# Nanobody mutations against filamentous hemagglutinin

An aspartate in a loop marks this site on filamentous hemagglutinin from Pseudomonadota, beside a patch of leucine, isoleucine and tyrosine side chains. The binder is a nanobody, numbered sequentially along its chain, as is the target. All structures and binding outcomes here are computer predictions, not measurements.

Target sequence, possibly a single domain: MNPQGLSEAARAWEKHAGRQDGTFEPLKGNVAQKNAAANKFVNEVLGNPNTIKAELSRGGIEYRLLDGKGIRYNADGSFSGVLDPKRNK

Starting nanobody: QVQLQESGGGLVMTGGSLRLSCAVSGRTDIIYSMAWFRQAPGKEREFVSGMNWDIDLTYSADSVKDRFTISRDKTKNTVYLQMNSLKPEDTAVYYCAANVGDPGASFSDEDKYNYWGQGTQVTVSS

Predicted complex (target, then binder):
């Protein structure tokens, strides 16, 4: 897989990760391994029966696990980003 | 791994309606999103409408958003495009496509679709 094959989910994760007080670690490995890890997280969030869905006023959707980590989609289906738990638990 | 088969195209008068179907078979558990694209003679293929496979999120091109509706029958693994108030400029071959590689791709990003149907012709006459 060439380096330009990074999925939009993996790209959004990488942009978010590495923050000192964030909860997402940088993805590891080659492009294929990074894509697989990001896709696995998306599948875990959407497949978890306890995941909380929140529709956004402009047409996007957030999905959050009980620990508050999650994903956000824009109205056009694109990945907006990964989500850290909200402050104050 | 995923097979797509369109049907429902045909000839219709301006102002009429058609409903296109896309039968989805094979490894449907790996699909993230589906979309309809169209290509008129002499033009580039363009996005029409798309949807996420597992969540309630759909999106349509501005030119069709008040007239066309994408939907899915979860019991039949079939995606539909309901086309109302048809115009001559809607004449095209319509393709369904499946994205299995990128859960974060915009529905309109043609390059993210791995599997494509054969297309079905829609002709709108005056």

Initially, the binder's CDR2 loop lies against target Leu46, Lys53, Ile61, Tyr63 and Tyr73. Its CDR3 follows the target loop from Asp76 to Phe79 and reaches Glu8. Every mutation is made in the binder, and each mutant is built from and compared with the incumbent, the best design so far.

## Ser106Lys/Phe107Leu

Does Ser106Lys/Phe107Leu improve binding over the starting design?

Prediction: Yes, binding improves, and this mutant becomes the incumbent. In CDR3, Ser106 rests on target Ser78, whereas Lys106 lies against target Asp76, whose negative charge may suit it. Leu107 keeps phenylalanine's contacts with target Asp76 and Gly77, including a backbone hydrogen bond to Asp76. Binder Asp56 gains a backbone hydrogen bond to target Tyr63, and binder Leu57 meets target Gly77. Neither mutation can be credited alone.

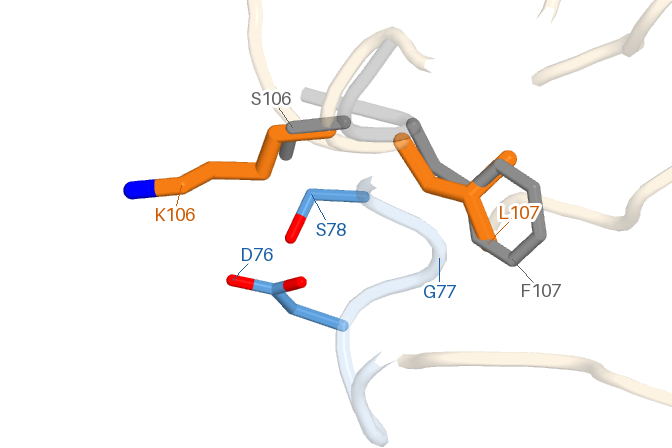
Ser106Lys/Phe107Leu near target Asp76, Gly77 and Ser78, with old side chains gray, new ones orange and target residues blue. The close-ups each come from a single predicted structure, whose polar contacts are dashed; the text goes by what most predictions agree on, which may be fewer bonds.

## Tyr59Phe/Asp102Asn/Gly104Ser

True or false: Tyr59Phe/Asp102Asn/Gly104Ser and the incumbent bind about equally?

Prediction: False; the mutant binds far worse, with no reliable placement on the target. In the incumbent, Tyr59 touches target Asp76, Asp102 sits by target Ser7 and Glu8, and Gly104 forms a backbone hydrogen bond with target Phe79. A side chain at 104 may crowd that close approach, though any of the three mutations could be responsible.

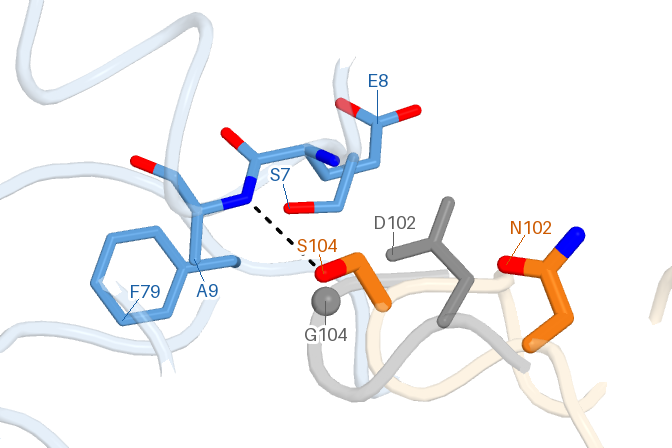
Asp102Asn and Gly104Ser with target Ser7, Glu8, Ala9 and Phe79.

## Ile55Leu/Tyr59Lys/Gly104Arg

If the binder carries Ile55Leu/Tyr59Lys/Gly104Arg, does binding get stronger?

Prediction: No, it weakens sharply, and no credible complex forms. Ile55 in CDR2 normally nestles against target Leu46, Tyr63 and Tyr73. This mutant reshapes that side chain, removes the ring beside target Asp76 and replaces glycine with bulky arginine, so the cause is unresolved.

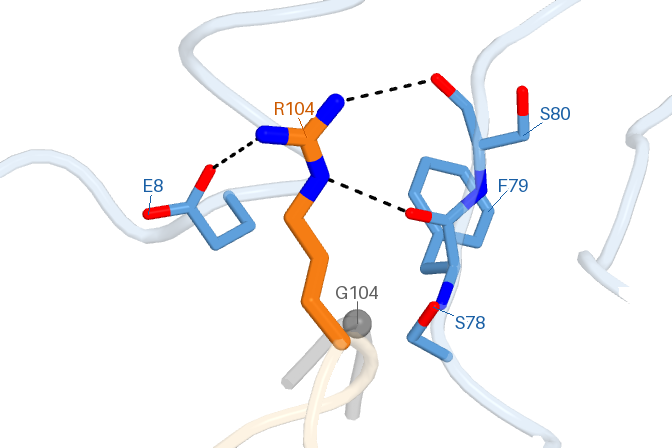
Gly104Arg with target Glu8, Ser78, Phe79 and Ser80.

## Leu57Phe/Lys106Ser

Does Leu57Phe/Lys106Ser gain or lose affinity?

Prediction: It loses affinity. Position 57 in CDR2 trades target Gly77 for Ile61 and Tyr73, while Ser106 returns from target Asp76 to Ser78. Binder Tyr32 and Pro103 add contacts, but binder Asp56 loses its hydrogen bond to target Tyr63. The new contacts apparently fail to offset the losses.

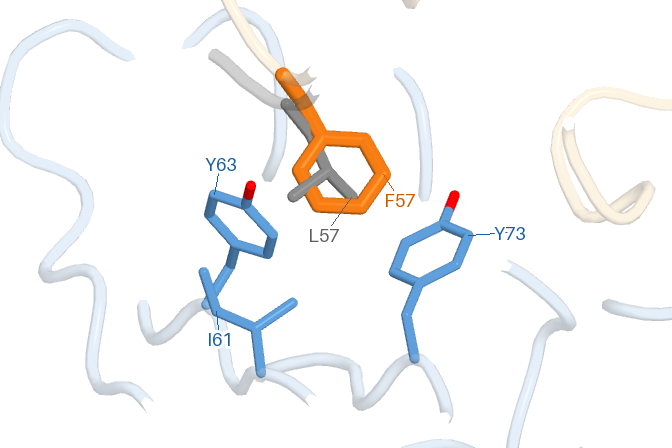
Leu57Phe with target Ile61, Tyr63 and Tyr73, the old binder superimposed on the new pose.

## Asp56Gly/Tyr59Arg/Lys106Tyr

Should Asp56Gly/Tyr59Arg/Lys106Tyr be avoided?

Prediction: Yes, binding drops steeply, leaving no dependable pose. Glycine cannot make Asp56's salt bridge with target Lys53, and the other mutations replace two residues that lean on target Asp76. Any of these changes could matter.

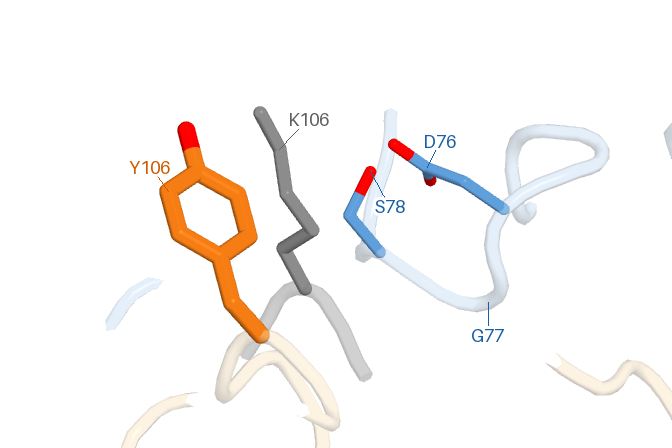
Lys106Tyr with target Asp76, Gly77 and Ser78.

## Leu57Ile/Gly104Met

Compared with the incumbent, does Leu57Ile/Gly104Met improve binding?

Prediction: No, binding declines greatly, and the binder's position becomes uncertain. Isoleucine branches closer to the backbone than Leu57, which touches target Gly77. Methionine adds bulk where Gly104 pairs with target Phe79, again suggesting crowding without isolating it.

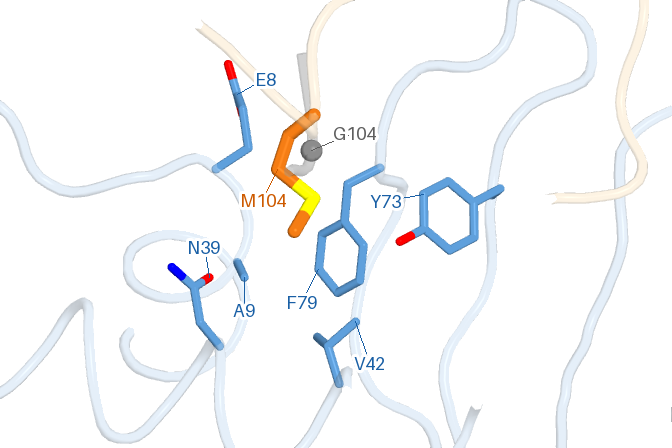
Gly104Met with target Glu8, Ala9, Asn39, Val42, Tyr73 and Phe79.

## Ile55Ser/Gly104Gln

True or false: Ile55Ser/Gly104Gln binds about as well as the incumbent?

Prediction: False; it binds far worse and finds no convincing pose. Small, polar serine is a poor substitute for Ile55 against target Leu46, Tyr63 and Tyr73, and glutamine may obstruct the backbone pairing with target Phe79. Either could suffice.

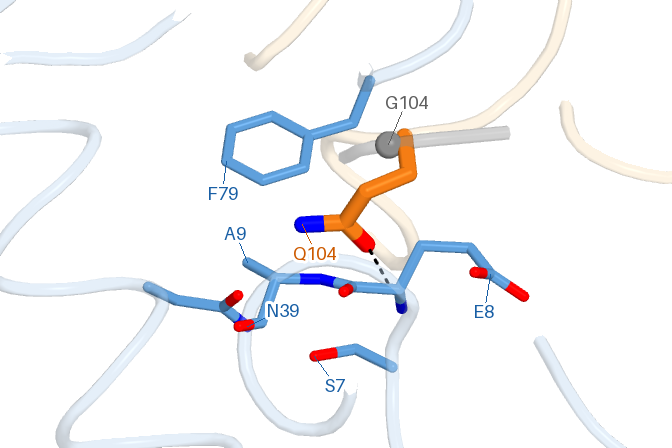
Gly104Gln with target Ser7, Glu8, Ala9, Asn39 and Phe79.

## Ile55Asp

Would Ile55Asp strengthen binding?

Prediction: No, binding becomes much weaker, with no trustworthy complex. This single mutation isolates position 55. Aspartate probably cannot replace isoleucine's nonpolar packing against target Leu46, Tyr63 and Tyr73, and burying its charge would be costly.

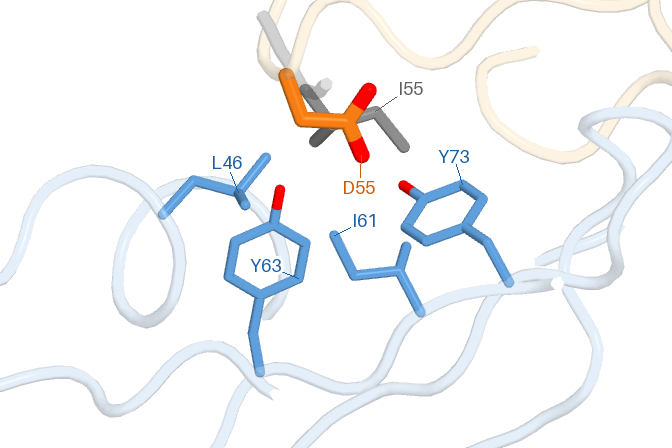
Ile55Asp with target Leu46, Ile61, Tyr63 and Tyr73, the mutant superimposed on the earlier pose.

## Tyr32Val/Leu57Arg

Is affinity gained or lost with Tyr32Val/Leu57Arg?

Prediction: Affinity is lost. Tyr32 in CDR1 hydrogen-bonds to target Asn39, while the shorter valine lacks a hydroxyl and makes no lasting contact. Arg57 touches target Ile61 instead of Gly77, bringing a charge to a nonpolar neighbor. Both changes plausibly contribute.

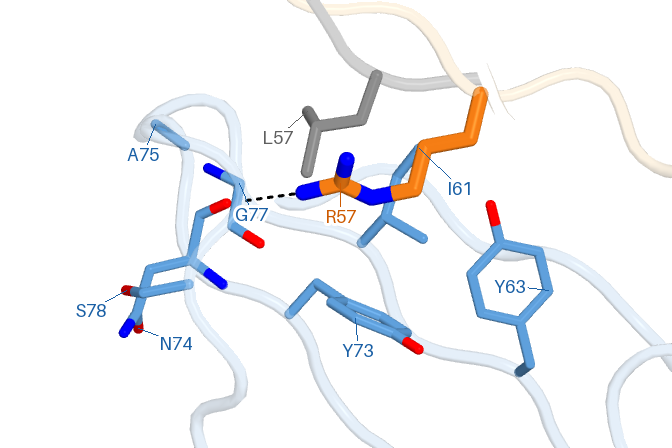
Leu57Arg with target Ile61, Tyr63, Tyr73 and nearby loop residues.

## Tyr59Trp/Pro103Phe

Is Tyr59Trp/Pro103Phe a combination to avoid?

Prediction: Not necessarily; it is about neutral, and the incumbent stays. Trp59 keeps target Asp76 and adds Ala75. Where Pro103 touches target Asn39, Phe103 lies against Ala9, Val42 and Phe79 and makes backbone hydrogen bonds with Glu8 and Ala9. Binder Asp56 loses its bond to target Tyr63. The larger rings fit, but the added contacts bring no net benefit.

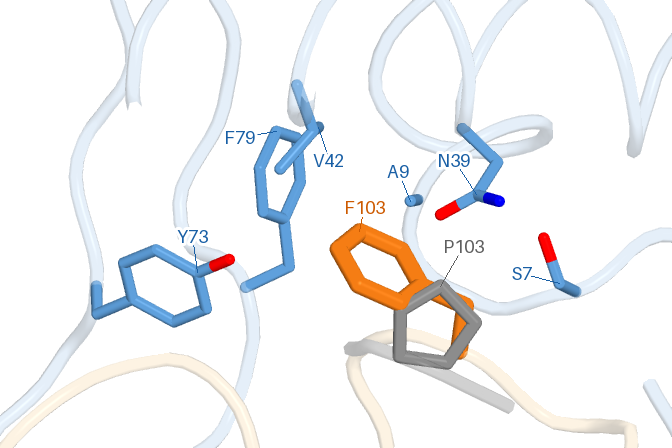
Pro103Phe with target Ser7, Ala9, Asn39, Val42, Tyr73 and Phe79.

## Ala105Thr

Does Ala105Thr bind better than the incumbent?

Prediction: Yes, binding improves, making this the new incumbent. Both alanine and threonine only graze target Glu8, Gly77 and Ser78, so direct contact explains little. However, binder Asp102 no longer sits close to the like charge of target Glu8, although it also loses a hydrogen bond to that residue's backbone. Threonine may adjust CDR3 in a way that eases repulsion.

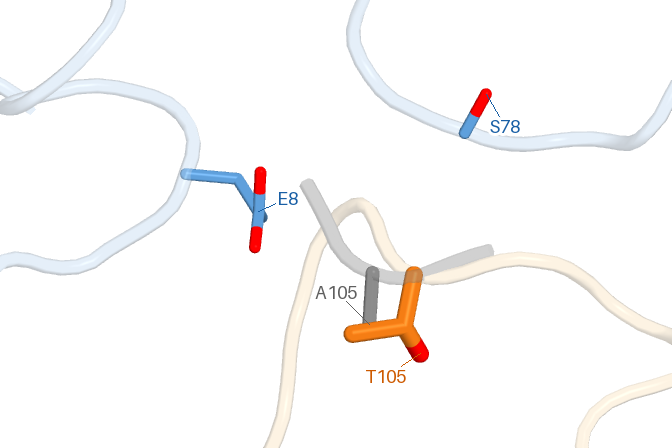
Ala105Thr with target Glu8 and Ser78.

## Ile55Met

True or false: Ile55Met leaves binding about the same?

Prediction: False; the mutant binds worse. Methionine is nonpolar too, yet it keeps none of isoleucine's steady contacts with target Leu46, Tyr63 and Tyr73. New contacts from binder Tyr32, Asn52 and Asp56 do not compensate. The patch seems to need isoleucine's compact, branched shape as well as its hydrophobicity.

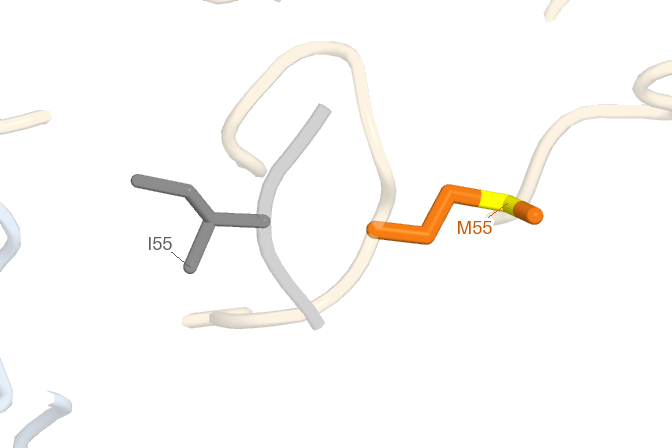
Ile55Met, the old binder superimposed on the new pose, with no target residue near enough to draw.

## Thr105Ala/Lys106Ser/Glu110Arg

With Thr105Ala/Lys106Ser/Glu110Arg, does binding get stronger?

Prediction: No, it weakens instead. Ala105 only brushes target Gly77 and Ser78, and Ser106 replaces lysine's packing on target Asp76 with a hydrogen bond. Position 110 in CDR3 has no steady contact either way. Binder Asp102 again approaches target Glu8, which fits the repulsion idea, though the three effects cannot be separated.

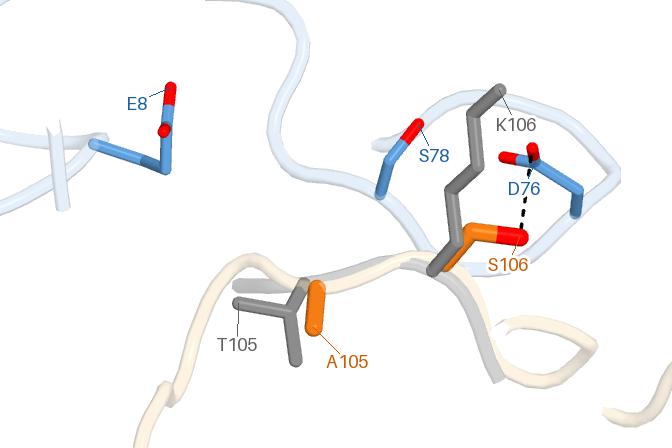
Thr105Ala and Lys106Ser with target Glu8, Asp76 and Ser78.

## Asp54Asn/Asp102Asn/Glu110Leu

Does Asp54Asn/Asp102Asn/Glu110Leu gain or lose affinity?

Prediction: It gains affinity and takes over as the incumbent. None of these positions, one in CDR2 and two in CDR3, holds a steady target contact before or after, so contacts do not explain the gain. Removing three negative charges may ease the approach to target Glu8 and Asp76, but no single mutation can be credited.

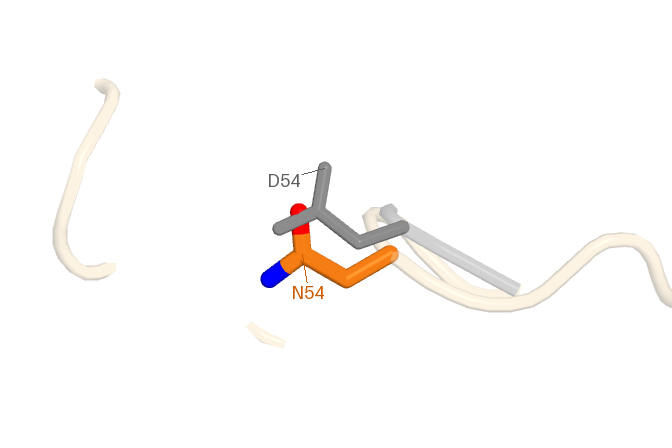
Asp54Asn, with no target residue near enough to draw.

## Ile55Gln

Should Ile55Gln be avoided?

Prediction: Yes, binding drops a great deal. Polar, flexible glutamine loses hold of target Leu46, Tyr63 and Tyr73, and binder Asp56 loses its hydrogen bond to Tyr63. Binder Tyr32 and Asn52 form new bonds to target Asn43 and Tyr63, respectively, but these appear to be no substitute for isoleucine's packing.

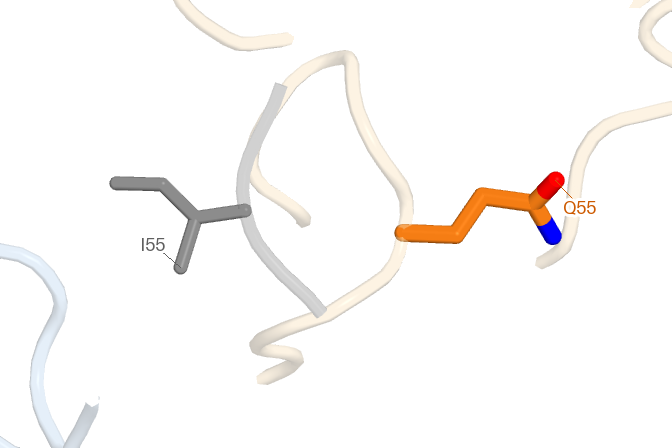
Ile55Gln, the old binder superimposed on the new pose, with no target residue near enough to draw.

## Ile30Asn

Is binding improved by Ile30Asn?

Prediction: No, binding is on a par, so the incumbent remains. Neither residue at this CDR1 position engages the target steadily, which may explain the tolerance. Binder Tyr32 now touches target Tyr73, and binder Tyr32 and Asn52 both hydrogen-bond to the backbone of target Gly77, without a net gain.

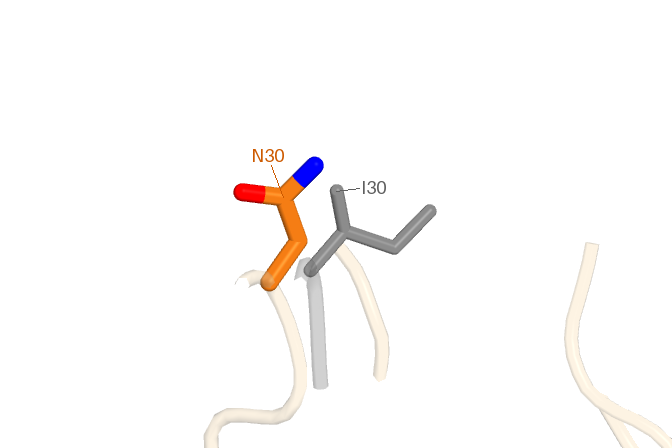
Ile30Asn, with no target residue near enough to draw.

## Asp56Leu/Pro103Asn

True or false: Asp56Leu/Pro103Asn and the incumbent bind about equally?

Prediction: False; the mutant binds worse. Leu56 keeps the backbone hydrogen bond to target Tyr63 and touches Lys53, but cannot form aspartate's salt bridge. Pro103 only skims target Glu8, whereas Asn103 hydrogen-bonds to target Asn39. The lost charge pair is a likely cause, though removing proline may also loosen CDR3.

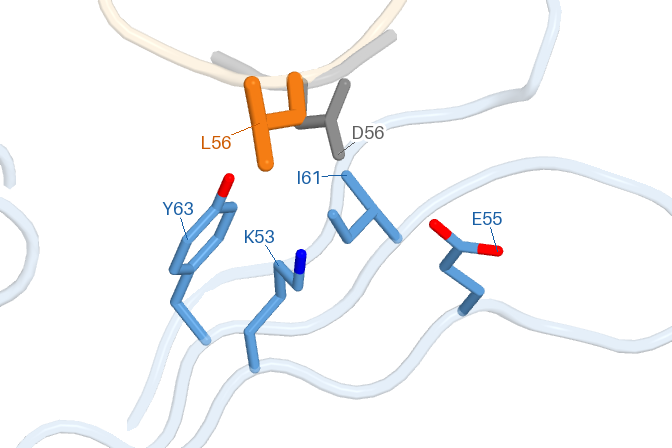
Asp56Leu with target Lys53, Glu55, Ile61 and Tyr63.

## Asp29Phe/Ile30Asn/Ser108Ala

Would Asp29Phe/Ile30Asn/Ser108Ala make binding stronger?

Prediction: No, binding stays about the same, and the incumbent is kept. Positions 29 and 30 in CDR1 and 108 in CDR3 make no lasting target contact in either design. Removing a negative charge, as at 29, does not guarantee a gain.

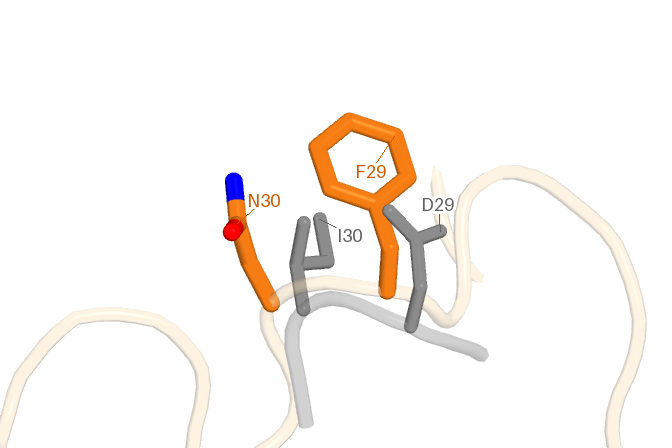
Asp29Phe and Ile30Asn, with no target residue near enough to draw.

## What this target wants from a binder

The best design carries Asp54Asn/Asp102Asn/Ala105Thr/Ser106Lys/Phe107Leu/Glu110Leu. It is predicted to bind far better than the starting nanobody, with moderate confidence in the modelled interface.

Final nanobody: QVQLQESGGGLVMTGGSLRLSCAVSGRTDIIYSMAWFRQAPGKEREFVSGMNWNIDLTYSADSVKDRFTISRDKTKNTVYLQMNSLKPEDTAVYYCAANVGNPGTKLSDLDKYNYWGQGTQVTVSS

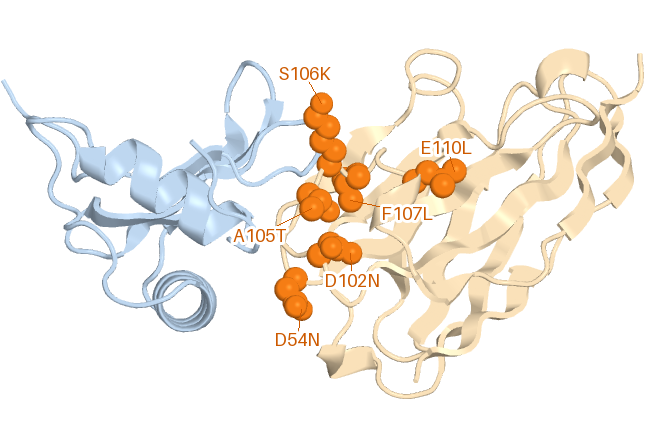
The final complex, target pale blue and binder pale orange, with side chains that differ from the start shown as orange spheres.

In CDR2, the predictions favor a branched, nonpolar Ile55 against target Leu46, Tyr63 and Tyr73, and an acidic Asp56 opposite target Lys53. Leu57 lies against target Gly60 and Gly77. An aromatic residue at 59 meets target Asp76, with tryptophan tolerated in one combination.

In CDR3, they favor Gly104 and Leu107 pairing backbone to backbone with target Phe79 and Asp76, respectively, along with Thr105 and a positively charged Lys106 beside target Asp76. Uncharged residues at 54, 102 and 110 are favored as a group.

The predictions argue most directly against replacing Ile55, where aspartate, glutamine and even methionine each lower computed binding on their own. They also discourage any side chain at 104, phenylalanine or arginine at 57, and loss of the charge at 56, although those mutations appear only in combination with others.